# Replacements in a minibinder against a DUF3558 domain-containing protein

The target was a DUF3558 domain-containing protein.

Target sequence: MTGKPRASAARLSLAVLLLTGVAACGDPQEYTVPSKACDRVVSKDELGALLPSGAELSDEPWVSDNSFSCQIYVDGLTQLAFTEHSGQRKFDVSADAKSGRLGGFDQLRASDVSDNAVVSHTRSVVMAPCPKAGRNYILDLELPNAEGDHSDDIERFVRSYLPTGLAAMGC

Starting binder sequence: MKYSLIIFLEDEDGNITATVSGVDVDVSSEEELDEIIEKIKEFLKKIFKPKNVTIIRRTIAPPED

Predicted structure:
């Protein structure tokens, strides 16, 4: 995080009063909520409800054989992350969240996003059938920097995203 | 520097056998974070003997100063 890429930390940079800048307002603007994150189509409205204000938004994908992960940064801090897994054996998501096999839930409740889903204040895990590839798909979404109860907004986002995730993972 | 880790373990079939989120670490350098992550991996491999351990870091706060 330190090192050479500190150019990315140069947010001080450029409140330059340009001689030519009069043509535009020239002020830093809040980012625009995107319709794609990590090349996945997302709902702008549902995504925007989960993200804070800020100057810059960026994303970072991670890909492996059976998993995909996307982290969304606002001003360099991870504000939303999701991971998708394919080829998963069926298990009871609620039971595993309660036992701690899926750990890190606060104020856990069942969710009707699928027949096998939970949500908490800042996280959701959803399992759904993956009929084309067999077995099951898992979506695990978290707001690692959020405080308070975002469970309703998380449910709206994962409900809107789930078809995209299933298709992207070959389900 | 503050990070939050999500950890997931996989078996030989690629099944997720456990995940843990919300593992917060406060470190003074990236080198210290790397050391902590390697120790966590060593511990999990010894205890659970998974096929794979994945740890994804999430940036929660920048370096203090």
């Amino acid at each position: 995080m330190t090192g050479k890429p500190r150019a990315s930390a140069a947010r001080l940079s450029l409140a330059v009063l340009l001689l030519t800048g009069v043509a535009a307002c020239g002020d830093p603007q809040e980012y625009t909520v995107p319709s794609k994150a990590c090349d996945r189509v997302v709902s702008k409205d549902e995504l925007g409800a989960l993200l804070p204000s800020g100057a810059e938004l960026s994303d970072e994908p991670w890909v492996s054989d059976n998993s995909f992960s996307c982290q969304i940064y606002v001003d360099g801090l991870t504000q939303l992350a999701f991971t998708e897994h394919s080829g998963q054996r069926k298990f009871d998501v609620s039971a595993d969240a309660k036992s701690g096999r899926l750990g890190g839930f606060d104020q856990l409740r069942a969710s009707d996003v699928s027949d096998n889903a939970v949500v908490s204040h800042t996280r959701s895990v959803v399992m759904a059938p993956c009929p084309k590839a067999g077995r099951n798909y898992i979506l695990d979404l978290e707001l690692p920097n959020a405080e308070g109860d975002h469970s309703d907004d998380i449910e709206r986002f994962v409900r809107s995203y789930l078809p995209t995730g299933l298709a992207a993972m070959g389900c | 520097m503050k990070y939050s880790l999500i950890i997931f373990l996989e078996d030989e079939d690629g099944n997720i056998t456990a995940t843990v989120s919300g593992v917060d670490v406060d470190v003074s350098s990236e080198e210290e974070l790397d050391e902590i992550i390697e120790k966590i991996k060593e511990f999990l491999k010894k205890i659970f003997k998974p096929k794979n351990v994945t740890i994804i870091r999430r940036t929660i706060a920048p370096p203090e100063d």

All structures and binding effects described here were predicted by computation, not measured in experiments.

## Mutant 1

The starting binder, as the first reference (the best design so far), received two replacements: isoleucine 16 to valine and arginine 57 to tyrosine. Ile16 had rested against target His85 and Gln88, and the Arg57 backbone had hydrogen-bonded to target Gln71.

Predicted target engagement was greatly reduced, and the reference stood. No reliable bound arrangement emerged, so neither replacement could be singled out.

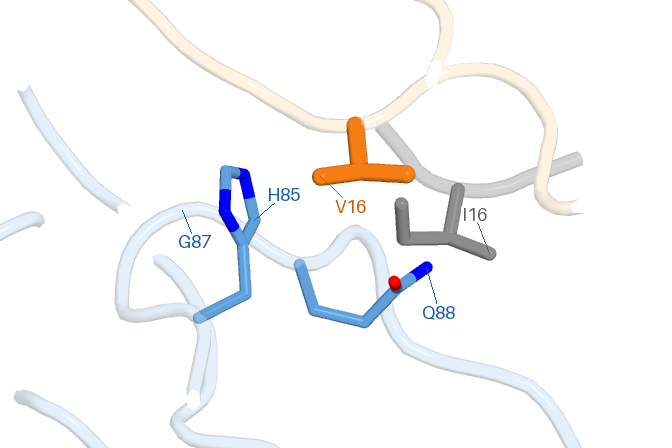
Isoleucine 16 to valine beside target His85 and Gln88, with the old side chain in gray, the new one in orange and target residues in blue. Dashes in these pictures mark polar contacts in a single prediction; the text goes by what most predictions agree on, which may be fewer bonds.

## Mutant 2

The replacements were alanine 18 to leucine and isoleucine 60 to leucine. Ala18 had only grazed target Arg101, while Ile60 had lain against target Pro144 and Asn145.

The pair appeared beneficial to predicted binding, and this mutant became the reference. Leu18 packed against target Arg101, Leu60 kept the old contacts, and binder Ser21 and Arg58 gained others. The longer side chain at 18 plausibly buried more surface, although it was not tested alone.

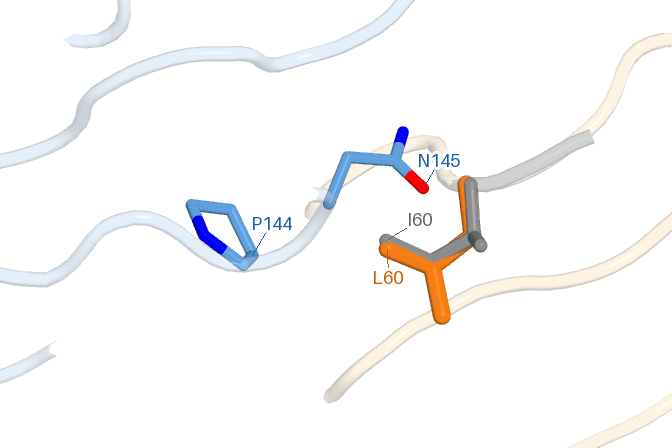
Isoleucine 60 to leucine beside target Pro144 and Asn145.

## Mutant 3

This mutant changed threonine 17 to glutamate and isoleucine 56 to threonine. Thr17 had made no lasting contact, whereas Ile56 had leaned on target Trp62.

The effect on modelled binding was strongly detrimental, and both were dropped. Glu17 found no partner, Thr56 merely brushed target Ser69, and the binder shifted, breaking the backbone bond from its Thr19 to target Gly103. Losing hydrophobic cover over Trp62 may have contributed.

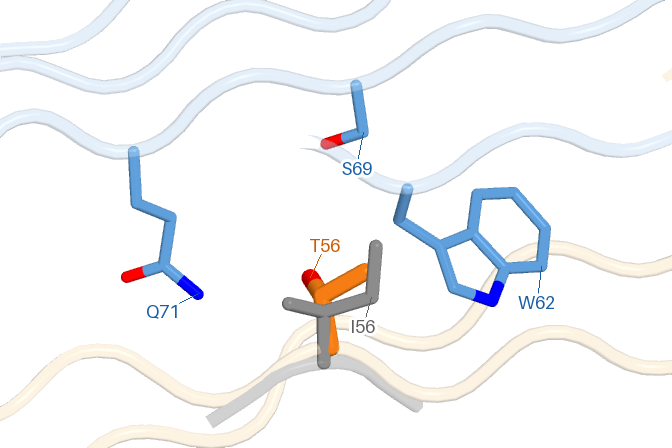
Isoleucine 56 to threonine near target Trp62, Ser69 and Gln71.

## Mutant 4

Valine 20 to threonine was paired with leucine 60 to phenylalanine. Val20 had just reached target Gly103, and Leu60 had packed against target Pro144 and Asn145.

Here the replacements sharply lowered predicted binding, leaving the reference unchanged. The binder could not be placed with confidence. An oversized ring at 60 or added polarity at 20 could have been responsible.

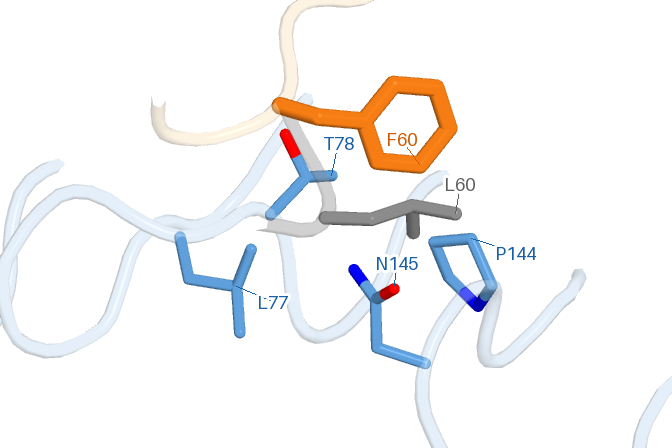
Leucine 60 to phenylalanine near target Leu77, Pro144 and Asn145.

## Mutant 5

The replacements were threonine 19 to tyrosine and leucine 60 to tryptophan. Thr19, in the second strand, had paired backbone to backbone with target Arg101 and Gly103, and Leu60 had sat on target Pro144 and Asn145.

The pair seemed to hurt computed binding badly and was discarded. Tyr19 hydrogen-bonded to target Asp140 but lost the backbone pairing, and Trp60 only skimmed the target. Both rings were probably too bulky to sit as their predecessors had.

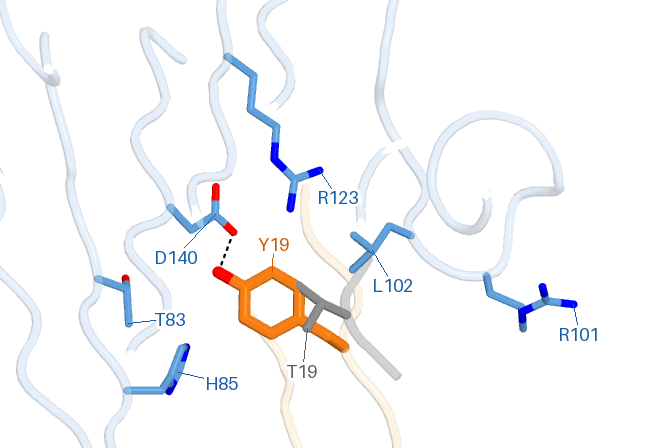
Threonine 19 to tyrosine among target Arg101, Leu102, Arg123 and Asp140.

## Mutant 6

This mutant changed phenylalanine 8 to alanine and valine 20 to alanine. Phe8, in the first strand, had contacted target Trp62 and His85, while Val20 had grazed target Gly103.

Relative to the reference, which was retained, the predicted association was much weaker. No dependable complex was obtained. Trimming two hydrophobic side chains may have removed support from the interface or from the binder's own fold.

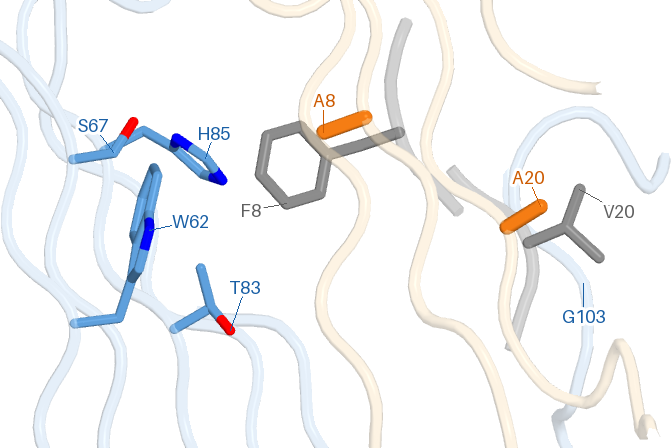
Phenylalanine 8 to alanine and valine 20 to alanine, with target Trp62, His85 and Gly103.

## Mutant 7

Aspartate 11 to glutamate accompanied arginine 58 to proline. Asp11 had formed a salt bridge with target Arg89. Arg58 had formed one with target Glu142 while lying across target Thr78, Ala81 and Pro144.

Modelled target engagement fell far below that of the reference, and neither was kept. The binding geometry was uncertain. Proline was the likelier cause, since it removed the charge and, lacking a backbone NH, was poorly suited to a strand.

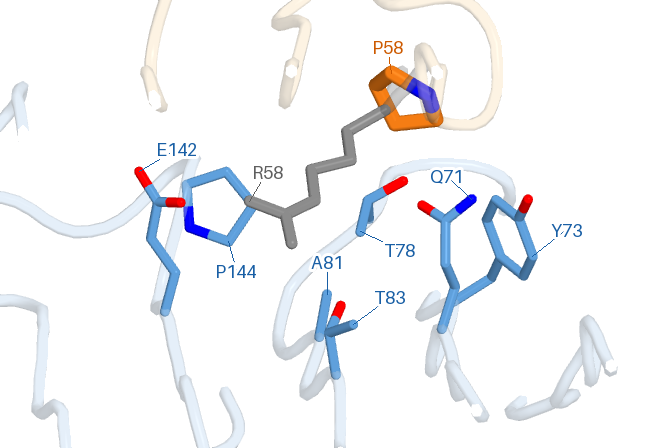
Arginine 58 to proline, laid onto the reference's pose, near target Thr78, Ala81, Glu142 and Pro144.

## Mutant 8

The replacements were isoleucine 6 to lysine and isoleucine 56 to phenylalanine. Ile6 had scarcely reached target Asp140, and Ile56 had packed against target Trp62.

These appeared beneficial to predicted binding, and the mutant became the reference. Lys6 formed salt bridges with target Asp140 and Glu142, despite the nearby positive charge of target Arg123. Phe56 covered target Ser69 as well as Trp62, and binder Arg58 gained a hydrogen bond to target Gln71. Charge pairing and broader aromatic packing could each have helped.

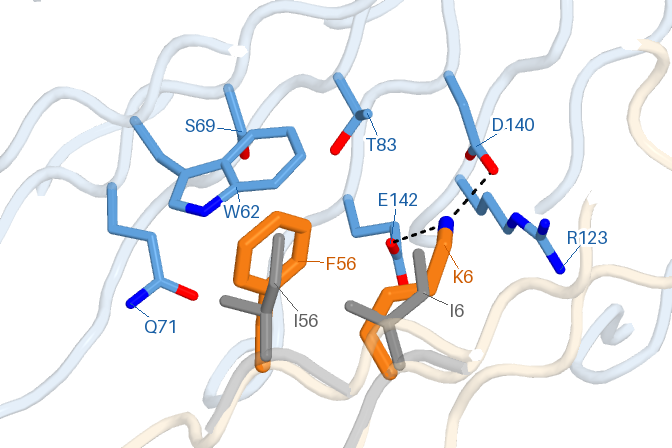
Isoleucine 6 to lysine and isoleucine 56 to phenylalanine, with target Trp62, Ser69, Asp140 and Glu142.

## Mutant 9

Asparagine 15 to tyrosine and isoleucine 16 to tryptophan altered one binder loop. Asn15 had hydrogen-bonded to the backbone of target Arg89, and Ile16 had rested on target His85 and Gln88.

The effect on computed binding was strongly detrimental, so the reference stood. Tyr15 still touched Arg89 but lost the hydrogen bond. Trp16 packed against target His85 and Ile138 and lost a backbone bond to target Arg101. The large rings probably disturbed the loop's fit.

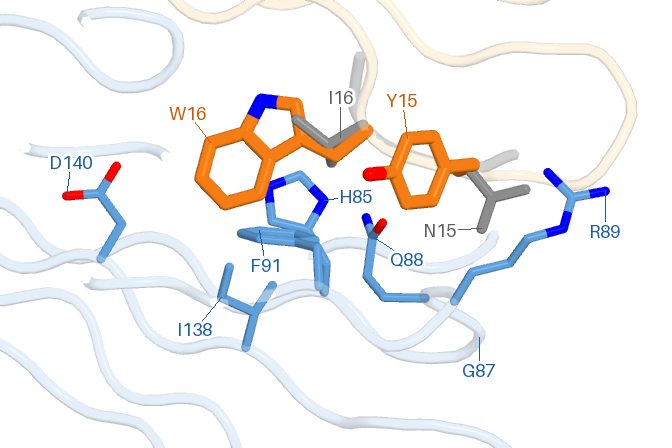
Asparagine 15 to tyrosine and isoleucine 16 to tryptophan, with target His85, Gln88, Arg89 and Ile138.

## Mutant 10

This mutant changed glycine 14 to asparagine and valine 20 to isoleucine. The Gly14 backbone had bonded to target Gln88, and Val20 had lightly touched target Gly103.

Here predicted binding held about steady, and the reference was kept. Both contacts persisted, and binder Thr19 gained a hydrogen bond to target Arg123. Neither new side chain engaged the target further, which probably explained the tolerance.

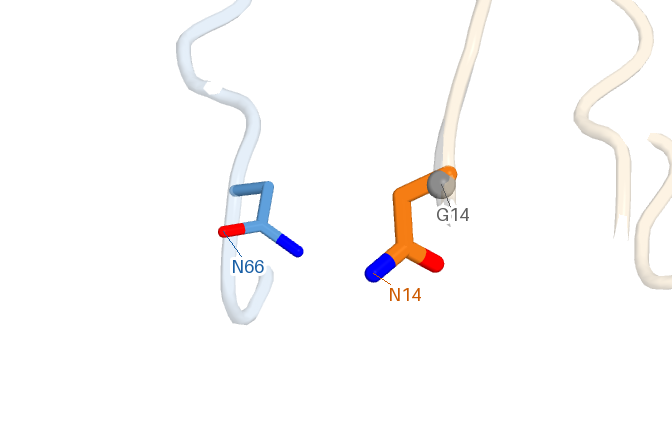
Glycine 14 to asparagine, with target Asn66.

## Mutant 11

Threonine 17 to tryptophan came with threonine 59 to asparagine. In this reference, the Thr17 backbone had bonded to target Arg101. Thr59 had touched target Leu77 and made backbone bonds to target Thr78 and Asn145.

The pair seemed to hurt modelled binding and was dropped. Trp17 made no stable contact, Asn59 traded the Asn145 bond for one to target Gly76, and binder Gly14 and Ile16 lost contacts with target Gln88. The gains apparently did not offset the losses.

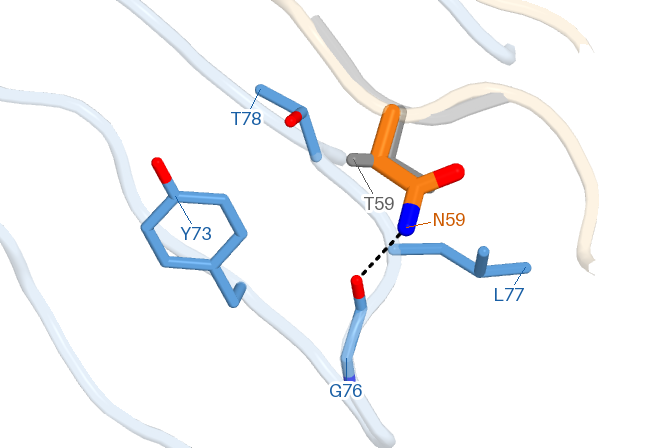
Threonine 59 to asparagine beside target Gly76, Leu77 and Thr78.

## Mutant 12

The replacements were threonine 19 to isoleucine and serine 21 to threonine. Thr19 had paired with the backbone of target Arg101 and Gly103 and touched target Leu102. Ser21 had bonded to target Gly103 and Glu142.

Relative to the reference, the pair strengthened the predicted association and was carried forward. Ile19 preserved the old contacts, Thr21 bonded instead to the backbone of target Gly104, and binder Phe8 left target Trp62. A nonpolar, strand-favoring residue may have suited Leu102 better, but the contacts did not clearly explain the gain.

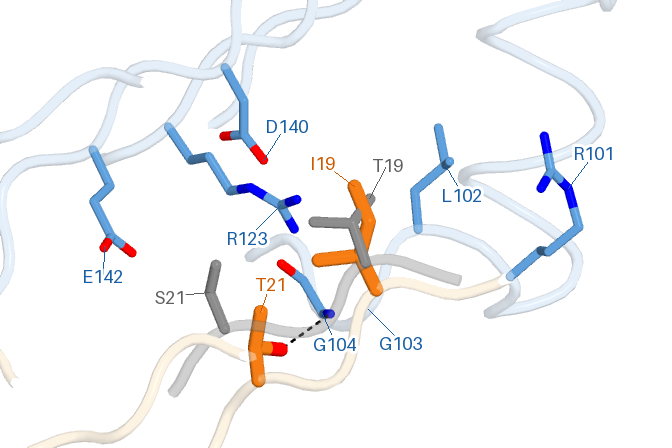
Threonine 19 to isoleucine and serine 21 to threonine along target Arg101, Leu102, Gly103 and Gly104.

## Mutant 13

This mutant changed asparagine 15 to aspartate and valine 27 to threonine. Asn15 had packed against target Arg89 and bonded to its backbone, while Val27 had no regular partner on the target.

Predicted target engagement was comparable to that of the reference, which stayed. Asp15 kept those contacts and added salt bridges to target Arg89 and Arg135. The cost of stripping water from the charges may have cancelled their attraction.

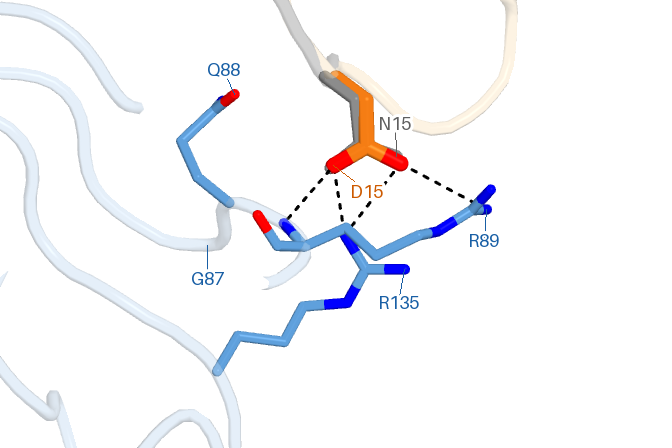
Asparagine 15 to aspartate near target Arg89 and Arg135.

## Mutant 14

Methionine 1 to aspartate was combined with valine 25 to tyrosine. Neither original residue had touched the target consistently.

The combination appeared highly detrimental to computed binding and was discarded. Neither new residue engaged the target, yet the binder moved, and its Gly14 and Ile16 lost contacts with target Gln88. An indirect effect through the binder's fold was possible, though the contacts revealed no cause.

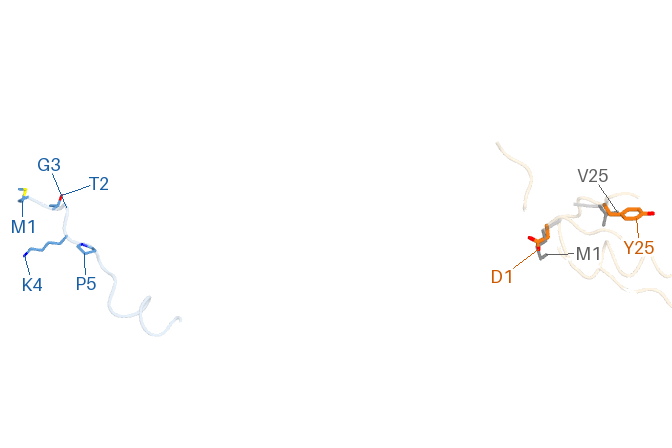
Binder methionine 1 to aspartate and valine 25 to tyrosine, with target Met1 through Pro5.

## Mutant 15

The replacements were threonine 17 to aspartate and isoleucine 19 to asparagine. Both old residues had made backbone bonds to target Arg101, and Ile19 had also engaged target Leu102 and Gly103.

The effect on predicted binding was detrimental, and the reference remained. The binder shifted, Asp17 lost contact, and Asn19 rested on Arg101 without backbone pairing. Two residues with low strand propensity probably loosened the binder's second strand.

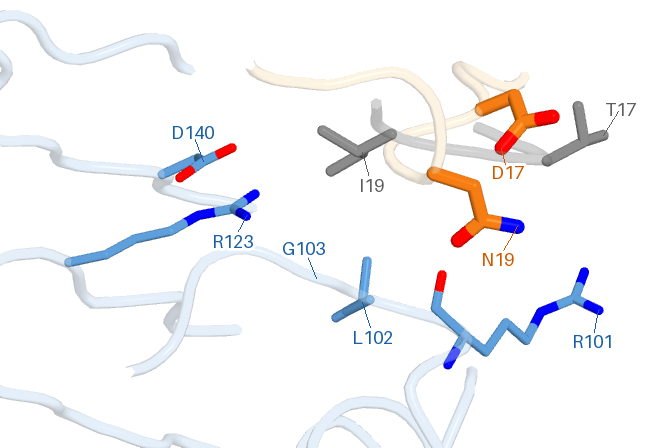
Threonine 17 to aspartate and isoleucine 19 to asparagine near target Arg101, Leu102 and Gly103.

## Mutant 16

This mutant changed aspartate 13 to leucine and aspartate 26 to asparagine. Asp13 had brushed target Arg135, and Asp26 had made no persistent contact.

Here the replacements lowered modelled binding and were not kept. Neither new residue held on to the target, and binder Thr21 switched its hydrogen bond from target Gly104 to Glu142. Losing a negative charge near Arg135 may have mattered, but the evidence was thin.

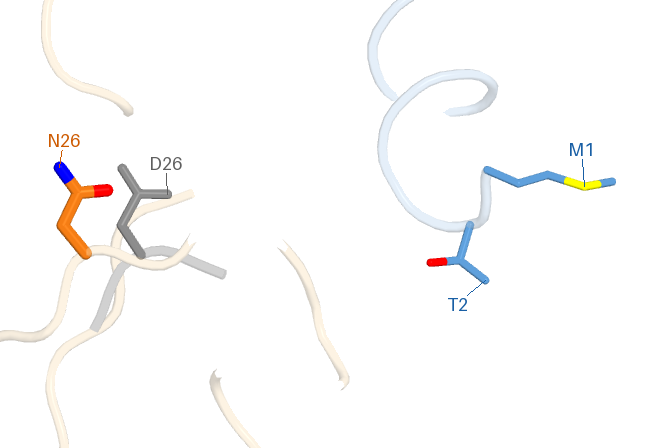
Aspartate 26 to asparagine, with target Met1 and Thr2.

## Mutant 17

Asparagine 15 to aspartate recurred, now with aspartate 26 to serine. Asn15 had engaged target Arg89, while Asp26 had lacked a steady partner.

The pair seemed to matter little for predicted binding, and the reference stood. Asp15 added a salt bridge to target Arg135, and a backbone bond to target Asn145 passed from binder Ala61 to Leu60. As in mutant 13, extra charge pairing at this loop apparently offered little.

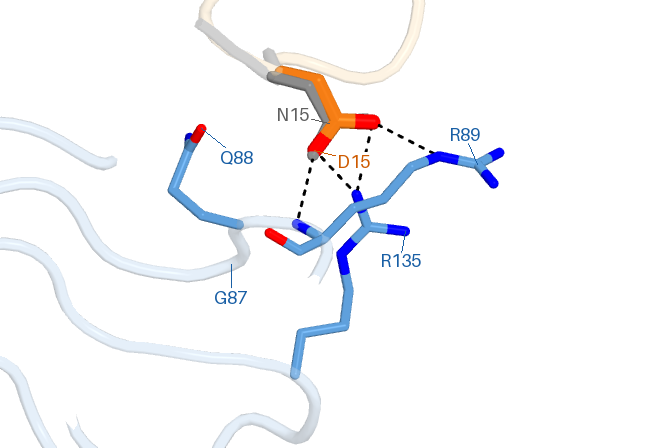
Asparagine 15 to aspartate beside target Gln88, Arg89 and Arg135.

## Mutant 18

The replacements were valine 27 to isoleucine and leucine 60 to glycine. Val27 had made no lasting contact, whereas Leu60 had rested on target Pro144.

Relative to the reference, the pair greatly weakened the computed association and was dropped. Gly60 only grazed target Leu77 and Asn145, and the binder shifted, its Ile16, Leu18 and Ile19 losing contacts with target Arg101. Leu60 had probably helped anchor the whole arrangement.

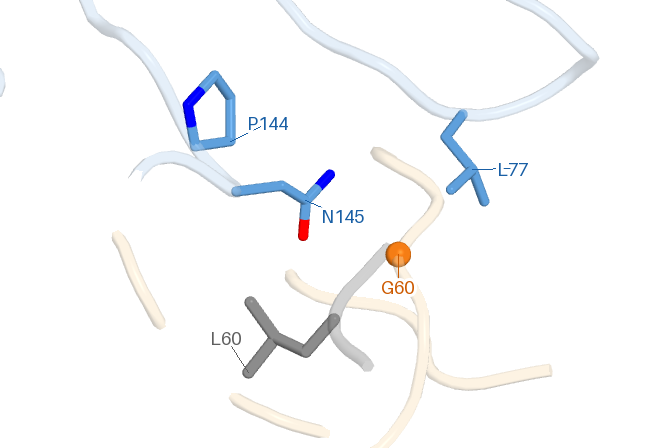
Leucine 60 to glycine near target Leu77, Pro144 and Asn145.

## Mutant 19

This mutant changed methionine 1 to leucine and tyrosine 3 to tryptophan. Neither old residue had been in steady contact with the target.

Predicted target engagement was reduced, and the reference was retained. The new side chains also lacked stable partners, so the contacts left the decline unexplained.

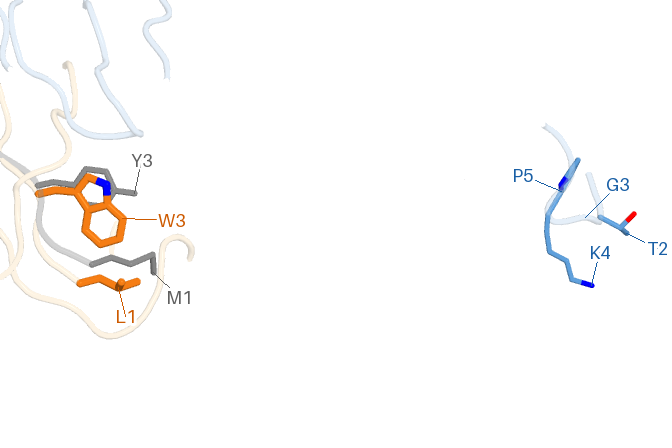
Binder methionine 1 to leucine and tyrosine 3 to tryptophan, with target Thr2 through Pro5.

## The final design and what the predictions favored

Mutant 12 was the best design overall, with a confidently modelled interface and far better predicted binding than the start. It accumulated the replacements of mutants 2, 8 and 12, giving Lys6, Leu18, Ile19, Thr21, Phe56 and Leu60.

Final binder sequence: MKYSLKIFLEDEDGNITLIVTGVDVDVSSEEELDEIIEKIKEFLKKIFKPKNVTIFRRTLAPPED

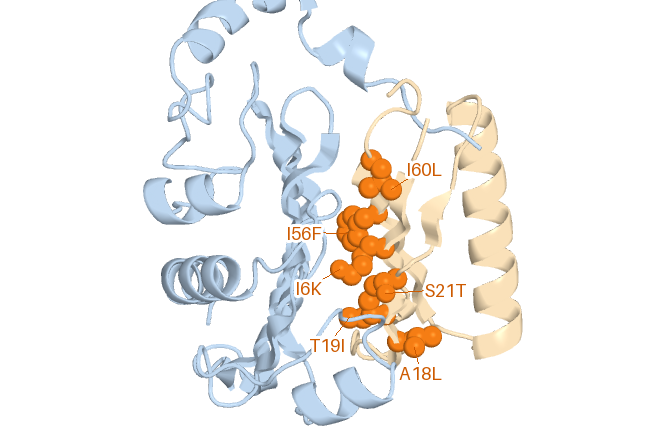
The whole final complex, with the target in pale blue, the binder in pale orange and side chains that differ from the start as orange spheres.

The predictions favored two binder stretches held by backbone hydrogen bonds. Positions 14 to 21 followed target Gln88, Arg89 and the loop from Arg101 to Gly104. The preferred residues there were asparagine or aspartate at 15, isoleucine at 16, leucine at 18 and beta-branched side chains at 17, 19, 20 and 21.

Positions 56 to 61 formed the other stretch, with an aromatic ring at 56 against target Trp62, arginine at 58 for target Glu142, threonine at 59 along target Leu77 and Thr78, and a medium aliphatic side chain at 60 on target Pro144. From the binder's first strand, lysine at 6 met target Asp140 and Glu142, and phenylalanine at 8 covered target His85.

The predictions disfavored mutants with bulky rings at 15 to 17, 19 or 60, acids at 17, asparagine at 19, proline at 58, or smaller side chains at 8, 16, 56 or 60. Changes away from the interface, at 1, 3 and 25, also carried risk. Because every mutant held two replacements, these preferences for individual positions remained inferences.